An arginine reaches out from a loop of our target, with an asparagine as its neighbour and a stretch of β-strands alongside. The protein is a PknH-like extracellular domain-containing protein from an unclassified Aeromicrobium, and facing it is a helical minibinder of 92 residues. Every structure and verdict here is a computer's prediction of the interface, and none comes from the bench.

Here is the target: MAMTAYVRRPVRPLLACLALVLMAGCGHTDTPLKFTTIADAKAFSGTRSDVKSGFDAAAASATDAVEGGGIRNGDRVRDVTCGEAYGKEFRELEIGGSFVTSGVELEDVVSRVRQAWDEQGWSVELTDPDRIMVTTETSTGVRVTGWATVQEAAGDPSLVAVSLKVGTGCLKLPKSVADNL

And here is the starting binder: MSKKEKVEKALEKARKRLESYKYDFNPDDEEIVEDIYSDYVAFLKELGFSDEEIKKRVEELRRQLKNSKDLLDDLYEYLKADVATIEYKLER

Backbone model:
Amino acid sequence: MAMTAYVRRPVRPLLACLALVLMAGCGHTDTPLKFTTIADAKAFSGTRSDVKSGFDAAAASATDAVEGGGIRNGDRVRDVTCGEAYGKEFRELEIGGSFVTSGVELEDVVSRVRQAWDEQGWSVELTDPDRIMVTTETSTGVRVTGWATVQEAAGDPSLVAVSLKVGTGCLKLPKSVADNL
Amino acid sequence: MSKKEKVEKALEKARKRLESYKYDFNPDDEEIVEDIYSDYVAFLKELGFSDEEIKKRVEELRRQLKNSKDLLDDLYEYLKADVATIEYKLER
């Protein structure tokens, strides 16, 4: 059972996101969905393009920093539902992929990727010893979060694997845009 | 089907399965959490890991993620890294 609350008390930073009036009486809708509103198809297309470009830049700089191979399993930007209860008008845009490197210790991979992303001018933060988060904004004003998760490869401690993901969180789309997805 | 294609198909199947939990997920619901780890085990079996490797991997993940703020996203990122490792080794 989800217990996330929107702003109704003095706790502010996590709850300053866009407010949503609960739309469905089905199920347990005691926690409002947080989302960013997309004005029209042009804004949606621009947001999708910026998500792709941001991922490509993050991936290129990360792989270059550790002499990694090219990104693998890098899907196209996907739109995914924000949850079955919220319908087709609520979608996330996300893209992700992974790469593997050898000969560089995990702690050094983290520091090199962080440095490469700092040099791009992004707002970069370590959220855990093995997890780097970056935030930026699309040309359409949508907040984008990217992150790298760094780990020893399963079954081979000589290899380090890095997973990269960029996403928008939930977006509320115009009906005409959602209907065409 | 090539081994690479099999691995890619397994990852897509895992992504869809984890998405089915996404906004309905409750980290305090032990039954749901155990279902998610059971799915992870199934994904690793499909990728070709042995039972011993899977047990060791899942025990490690449980320790690393006990304080996770978003278990589903973290598990998916770890799974993508497992897939990338297999693909890297196939190309060597």
């Amino acid at each position: 059972m989800a217990m996330t609350a929107y702003v109704r008390r003095p706790v502010r930073p996590l709850l300053a996101c866009l407010a949503l009036v609960l739309m469905a009486g089905c199920g347990h809708t005691d926690t409002p969905l947080k989302f960013t509103t997309i004005a029209d198809a042009k804004a949606f297309s621009g947001t999708r393009s910026d998500v792709k470009s941001g991922f490509d830049a993050a991936a290129a700089s990360a792989t270059d920093a550790v002499e990694g191979g090219g990104i693998r399993n890098g899907d196209r930007v996907r739109d995914v539902t924000c949850g079955e209860a919220y319908g087709k008008e609520f979608r996330e845009l996300e893209i992700g992929g992974s790469f593997v490197t050898s000969g560089v210790e995990l702690e050094d991979v983290v520091s090199r990727v962080r440095q490469a992303w700092d040099e791009q001018g992004w707002s970069v933060e370590l959220t855990d010893p093995d997890r780097i988060m970056v935030t930026t904004e699309t040309s359409t004003g949508v907040r984008v979060t990217g992150w790298a998760t760094v780990q020893e490869a399963a079954g081979d401690p000589s290899l380090v694997a890095v997973s990269l993901k960029v996403g928008t969180g939930c977006l509320k789309l115009p009906k005409s845009v959602a209907d065409n997805l | 089907m090539s081994k690479k294609e099999k691995v890619e198909k397994a990852l897509e199947k895992a992504r869809k399965r984890l998405e089915s939990y996404k906004y309905d997920f409750n980290p305090d619901d032990e039954e749901i959490v155990e279902d998610i780890y059971s799915d992870y085990v199934a994904f690793l079996k499909e990728l070709g890991f042995s039972d011993e490797e899977i047990k060791k991997r899942v025990e490690e993940l449980r320790r690393q993620l006990k304080n996770s703020k978003d278990l589903l996203d973290d598990l998916y990122e770890y799974l993508k890294a497992d897939v990338a490792t297999i693909e890297y080794k196939l190309e060597r």

Every swap is made in the binder. We compare each mutant with the template, meaning the best design so far.

## Mutant 1: Tyr23→Lys

We begin in a binder loop, where Tyr23 rests against the target's Gly83. With lysine there, the mutant comes out ahead in the prediction and becomes the template.

Lys23 just brushes the target's Glu84, so opposite charges may be helping. But the whole pose moves too: binder Lys80 gains a backbone hydrogen bond to the target's Asn73, and Ala84 trades the target's Ser98 for Arg72.

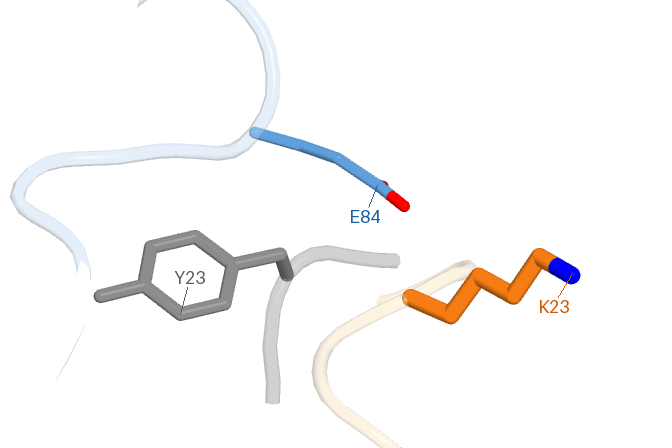
Tyr23→Lys beside target Glu84, with the old binder laid onto the new pose; in all close-ups the old side chain is gray, the new one orange and the target's residues blue. In every panel, a dashed line is a polar contact in that particular model; the text goes by what most predictions agree on, which may be fewer bonds.

## Mutant 2: Arg15→Tyr

In the template, Arg15 of helix 1 has no lasting partner. The swap is predicted to be deleterious.

The tyrosine only grazes the target's Arg78, and binder Lys80 loses its backbone bond to Asn73. The ring may disturb the fit while offering little in return.

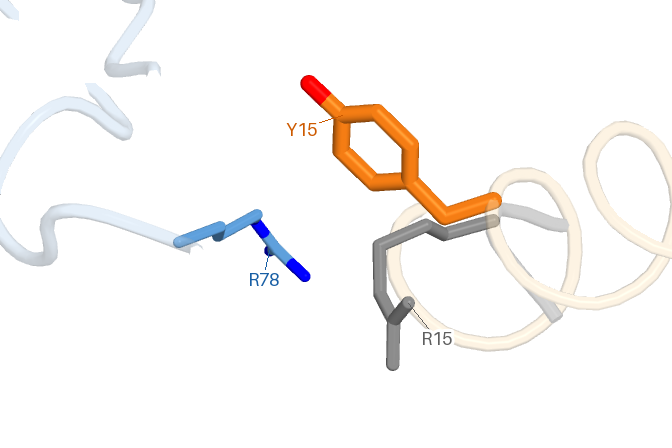
Arg15→Tyr near target Arg78.

## Mutant 3: Ser20→Glu

Ser20, also in helix 1, makes no regular contact with the target. This mutant falls behind in the prediction.

Glutamate finds no partner either, and binder Leu11 slips off the target's Asn73. The contacts offer no clear explanation.

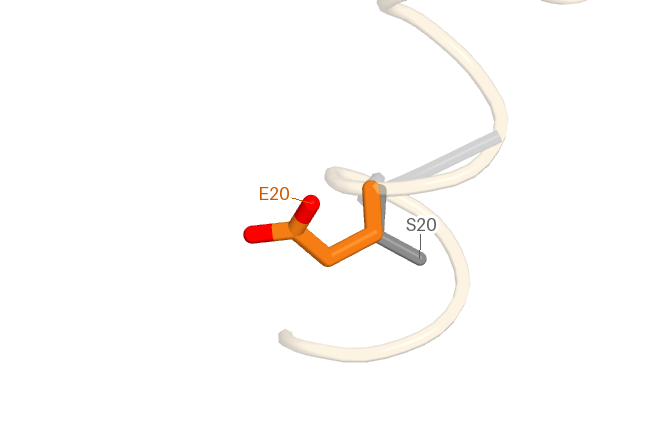
Ser20→Glu, with the old binder laid onto the new pose and no target residue close enough to draw.

## Mutant 4: Glu53→Met + Lys80→Arg + Glu91→Ile

Glu53, in helix 3, lies against the target's Gly155. In helix 4, Lys80 hydrogen-bonds to the target's Asn73 and Gly96, while Glu91 forms a salt bridge with Arg72. Together, the swaps are predicted to diminish binding sharply.

Met53 hardly reaches Gly155. Arg80 bonds to Ser98 and Ser163 but approaches the like charge of the target's Arg78, and Ile91 loses touch with the target. Repulsion and the missing bridge are both plausible causes, which we cannot separate here.

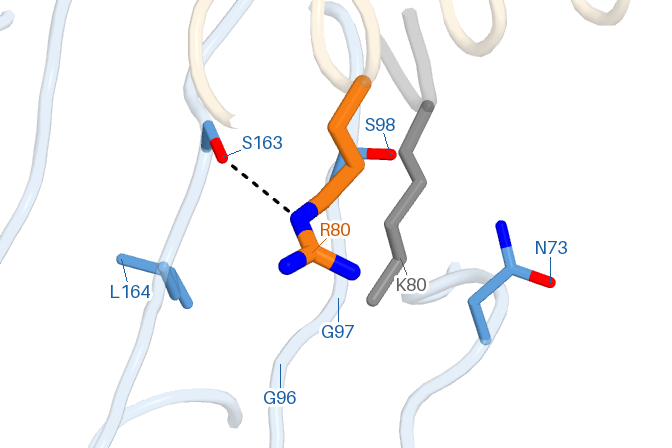
Lys80→Arg among target Asn73, Gly96, Ser98 and Ser163.

## Mutant 5: Gln64→Arg + Asp73→Glu + Tyr88→Ile

Gln64 skims the target's Asp130 and Gln151, and binder Asp73 sits near another acid, the target's Glu94. Tyr88 covers the target's Val100 and Leu159 and hydrogen-bonds to Ser102. The prediction puts this mutant far behind.

No reliable placement emerges, so we have no new contacts to read. Isoleucine lacks tyrosine's reach and hydroxyl, which makes it a suspect, though either companion swap could contribute.

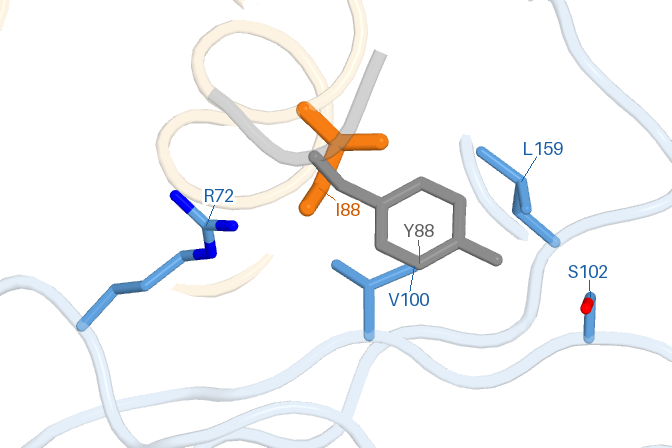
Tyr88→Ile with target Arg72, Val100, Ser102 and Leu159.

## Mutant 6: Glu8→Thr + Tyr76→Arg + Glu77→Asp

Glu8 lightly touches the target's Asn73, Tyr76 skims its Asp75 and Arg78, and Glu77 leans on its Lys165. The combination is predicted to be strongly deleterious.

Asp77 actually gains a salt bridge to Lys165 and a backbone bond to Ser163. However, Thr8 and Arg76 make no stable contacts, and binder Leu11 leaves Asn73. Those losses may outweigh the new bonds.

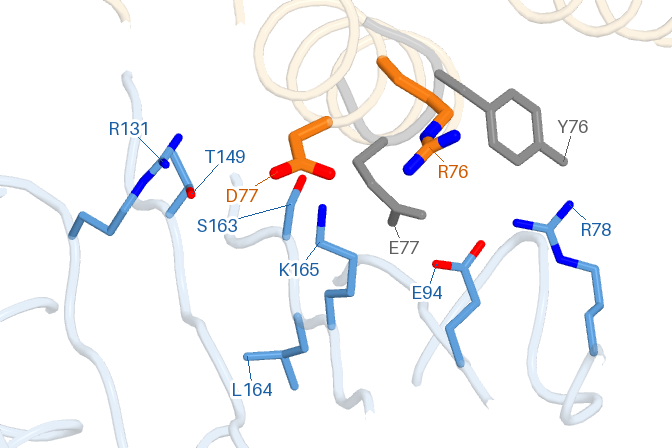
Glu77→Asp and Tyr76→Arg near target Arg78, Glu94, Ser163 and Lys165.

## Mutant 7: Glu87→Arg

Glu87, in helix 4, makes only glancing contact with the target's Arg72 and Asn73. Reversing its charge is predicted to diminish binding greatly.

The binder no longer settles into a trustworthy pose. Charge acts at a distance, so the glutamate probably complements Arg72 even without close contact, whereas an arginine would repel it.

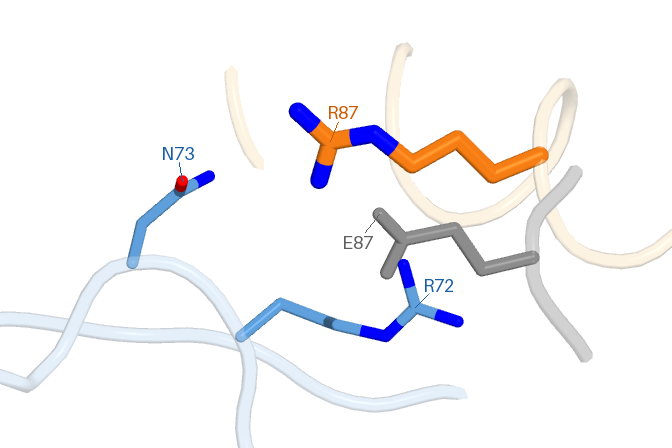
Glu87→Arg beside target Arg72 and Asn73.

## Mutant 8: Glu91→Gln

Now we take Glu91 alone, with its salt bridge to the target's Arg72. The glutamine version comes out far behind in the prediction.

Gln91 still hydrogen-bonds to Arg72, but binder Leu11 loses its contact with the target's Asn73, and Lys80 its backbone bond there. Since glutamine keeps nearly the same shape, we can infer that the negative charge matters.

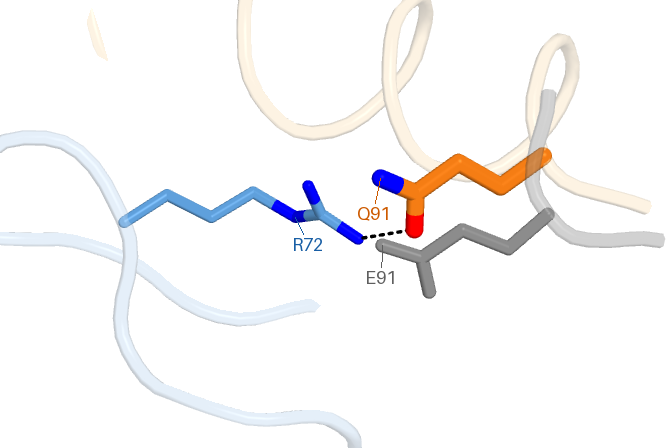
Glu91→Gln facing target Arg72.

## Mutant 9: Lys80→Ala + Glu91→Arg

Lys80 bonds to the target's Asn73 and Gly96, and Glu91 pairs with its Arg72. Replacing both is predicted to be highly deleterious.

The binder cannot be placed with confidence. Arg91 would set a positive charge against Arg72, which could be enough, so we learn little about alanine at 80.

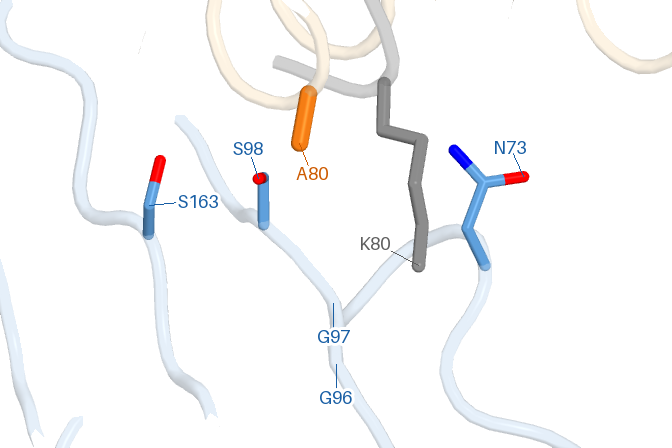
Lys80→Ala near target Asn73, Gly96 and Ser98.

## Mutant 10: Glu77→Met + Glu91→Tyr

Here we swap the glutamates that meet the target's Lys165 and Arg72, respectively. The pair is predicted to diminish binding.

Met77 lies along the target's Ser163, Leu164 and Lys165, with a backbone bond to Ser163, and binder Glu19 gains a salt bridge to Arg78. Tyr91 merely grazes Arg72. The added contacts may cushion the loss of that bridge, since this setback is milder than the others involving position 91.

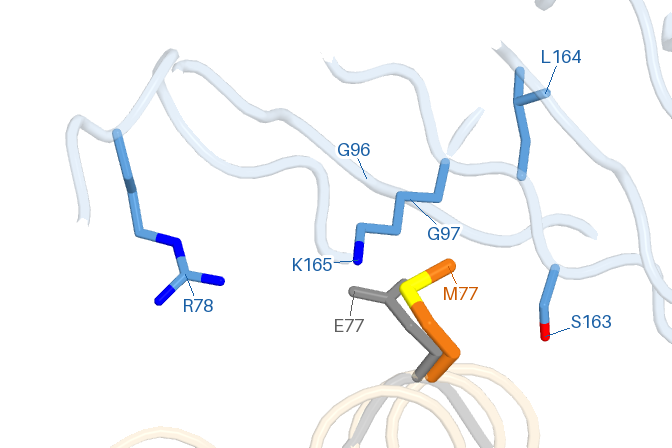
Glu77→Met alongside target Ser163, Leu164 and Lys165.

## Mutant 11: Arg15→Lys + Lys80→Asp + Ala84→Gln

Arg15 has no regular partner, Lys80 holds the target's Asn73 and Gly96, and Ala84 nestles against its Arg72. This mutant lands well behind the template in the prediction.

No dependable pose is found. Glutamine may be too large for the alanine's space, or aspartate may suit position 80 poorly, but the swaps are not tested separately.

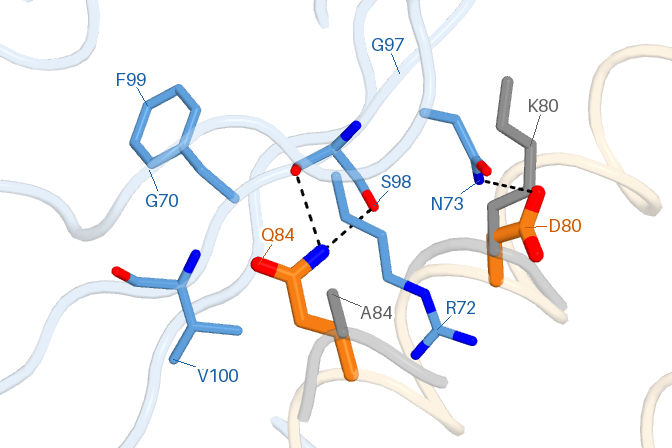
Ala84→Gln and Lys80→Asp near target Arg72, Asn73, Ser98 and Val100.

## Mutant 12: Arg57→Asn

Over in helix 3, Arg57 rests on Ala154, in a target loop. Asparagine here is predicted to be severely deleterious.

Asn57 scarcely reaches Ala154, and the other contacts hold. It seems to lack something that arginine's long, flat-tipped side chain offers this loop.

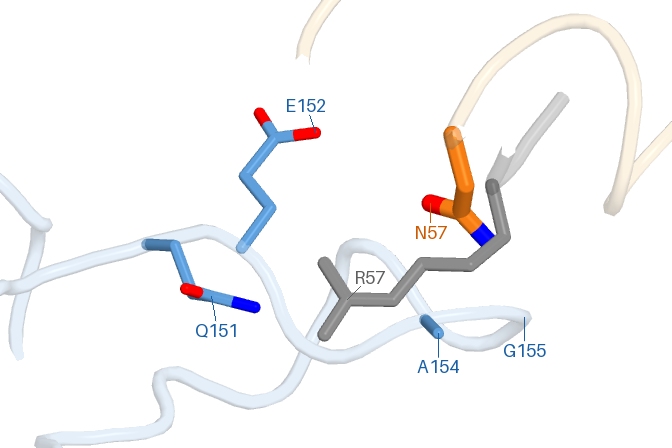
Arg57→Asn near target Gln151, Glu152, Ala154 and Gly155.

## Mutant 13: Val83→Asn + Ala84→Ser + Glu87→His

Val83 sits against the target's Asn73 and Ala84 against its Arg72, while Glu87 brushes both. In the prediction, the mutant trails by a wide margin.

We get no credible pose. Two nonpolar contacts turn polar and a negative charge near Arg72 disappears, and any of these changes could be responsible.

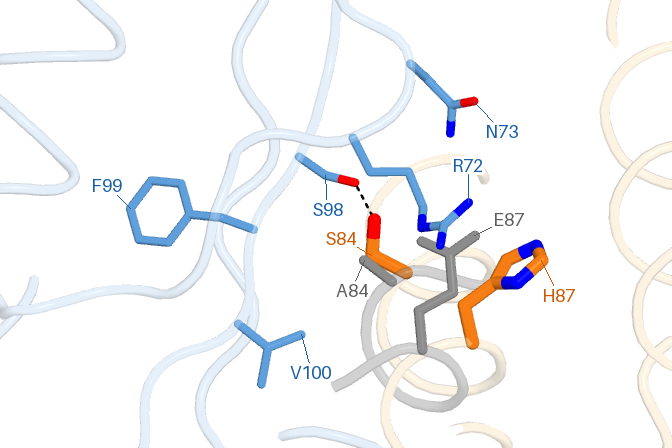
Ala84→Ser and Glu87→His near target Arg72, Asn73 and Ser98.

## Mutant 14: Tyr78→His + Lys80→Ser + Asp82→Glu

Binder Tyr78 lies over the target's Thr149 and Gln151, Lys80 bonds to Asn73 and Gly96, and Asp82 just reaches Ala154. These swaps are predicted to boost binding substantially, and all three enter the template.

His78 lightly touches Gln151 and Ala154, Ser80 hydrogen-bonds to the target's Ser98, and the longer Glu82 settles against Ala154. As the pose shifts, binder Glu12 and Glu77 gain salt bridges to the target's Arg78 and Arg131, respectively, while Phe49 and Glu53 leave the Ala154 loop. Smaller side chains at 78 and 80 may let helix 4 sit better, but the credit belongs to the set.

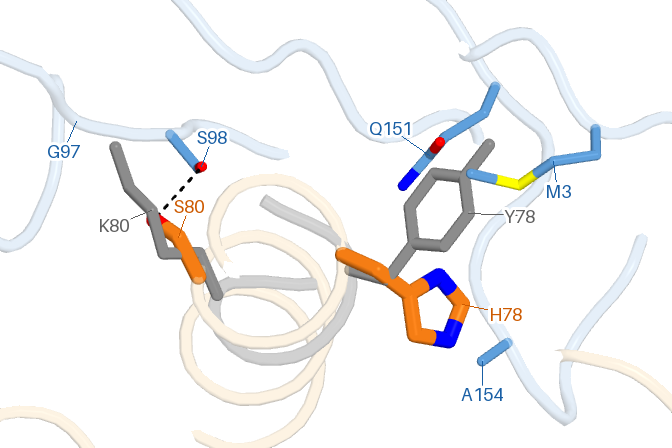
Lys80→Ser and Tyr78→His near target Ser98, Gln151 and Ala154, with the old binder laid onto the new pose.

## Mutant 15: Glu8→Leu

In this template, Glu8 still only skims the target's Asn73. Leucine is predicted to diminish binding markedly.

Leu8 touches Asn73 just as lightly, although the pose moves. The contacts do not account for so large an effect.

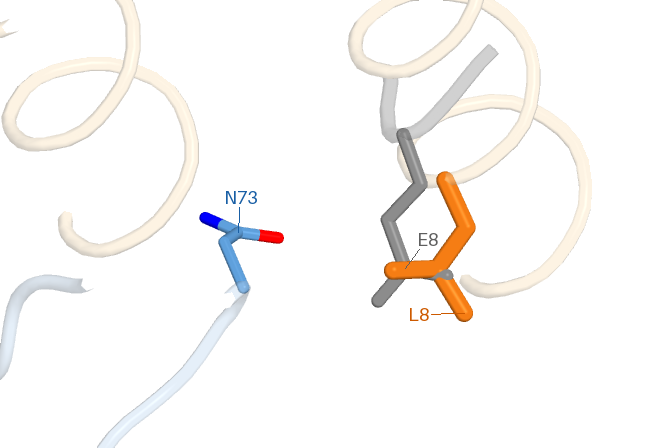
Glu8→Leu near target Asn73.

## Mutant 16: Arg57→Lys

Arg57 now both rests on the target's Ala154 and hydrogen-bonds to its backbone. The lysine mutant finishes far behind in the prediction.

Lys57 keeps only a faint contact, the pose shifts, and binder Glu82 comes away from Ala154. Positive charge alone appears insufficient. Taken with the asparagine result, this suggests that the loop favors arginine's reach and its broad, hydrogen-bonding guanidinium group.

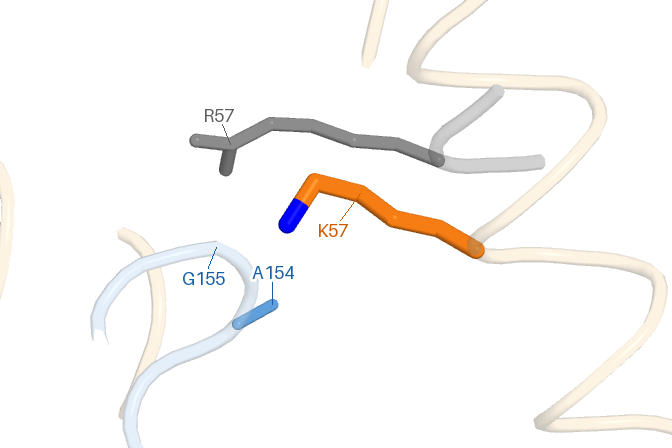
Arg57→Lys beside target Ala154 and Gly155.

## Mutant 17: Glu53→Ile + Ala81→Gly

Glu53 has no lasting contact in this template, and Ala81 grazes the target's Ser98, Gln151, Ala161 and Ser163. The two swaps are predicted to be beneficial, and both are kept.

Ile53 lies against the target's Ala154 and Gly155, and Gly81 makes a backbone hydrogen bond to Ser163. The pose adjusts, returning binder Phe49 to Ala154 and letting Arg57 bond to the backbone of Glu152. Isoleucine may supply a nonpolar cover for the loop while glycine lets the helix approach the strands, though neither is tested alone.

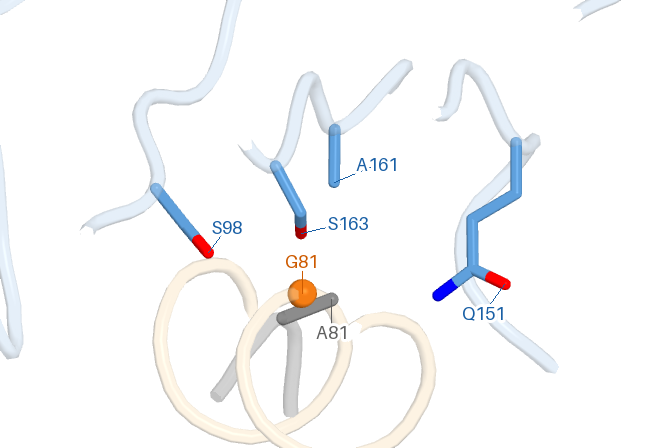
Ala81→Gly facing target Ser98, Gln151, Ala161 and Ser163.

## What this target wants

Mutant 17 is our best design, far ahead of the start in the prediction and with a confidently modelled interface. It carries Tyr23→Lys + Glu53→Ile + Tyr78→His + Lys80→Ser + Ala81→Gly + Asp82→Glu.

Its sequence is: MSKKEKVEKALEKARKRLESYKKDFNPDDEEIVEDIYSDYVAFLKELGFSDEIIKKRVEELRRQLKNSKDLLDDLYEHLSGEVATIEYKLER

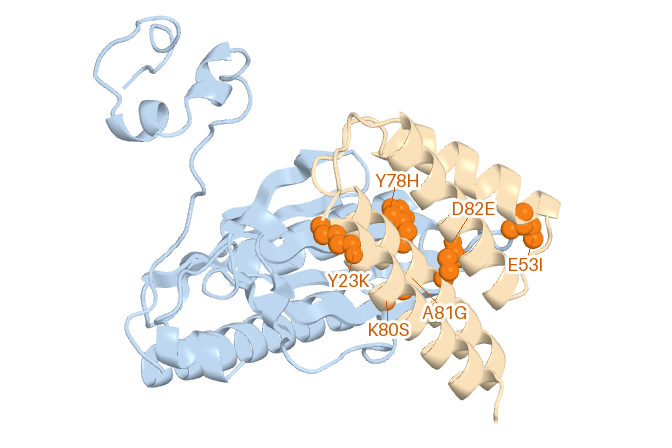
The whole final complex, with the target pale blue, the binder pale orange and side chains that differ from the start as orange spheres.

The clearest lessons come from single swaps. The predictions favor glutamates at binder positions 87 and 91, facing the target's Arg72, arginine at 57 against the Ala154 loop, and lysine over tyrosine at 23, near Glu84.

Helix 4 carries most of the interface. Where it crosses the target's strands, the predictions favor small residues, Ser80 and Gly81, along with His78 at the target's Gln151 and Glu82 and Ile53 at the Ala154 loop. All of these arrive in combinations. Binder Ala84 stays tucked against Arg72 and Ser98, and Tyr88 covers Val100 and Leu159. Around them, binder Glu12, Asp73, Asp74 and Lys89 form salt bridges with the target's Arg78, Lys165, Arg131 and Asp156, respectively, though their individual worth is untested.

The predictions argue against removing or reversing the negative charges near Arg72, and against treating lysine as a stand-in for Arg57. They also discourage assuming that a lightly engaged position is free to change, since swaps at binder positions 8, 15 and 20 each come out behind.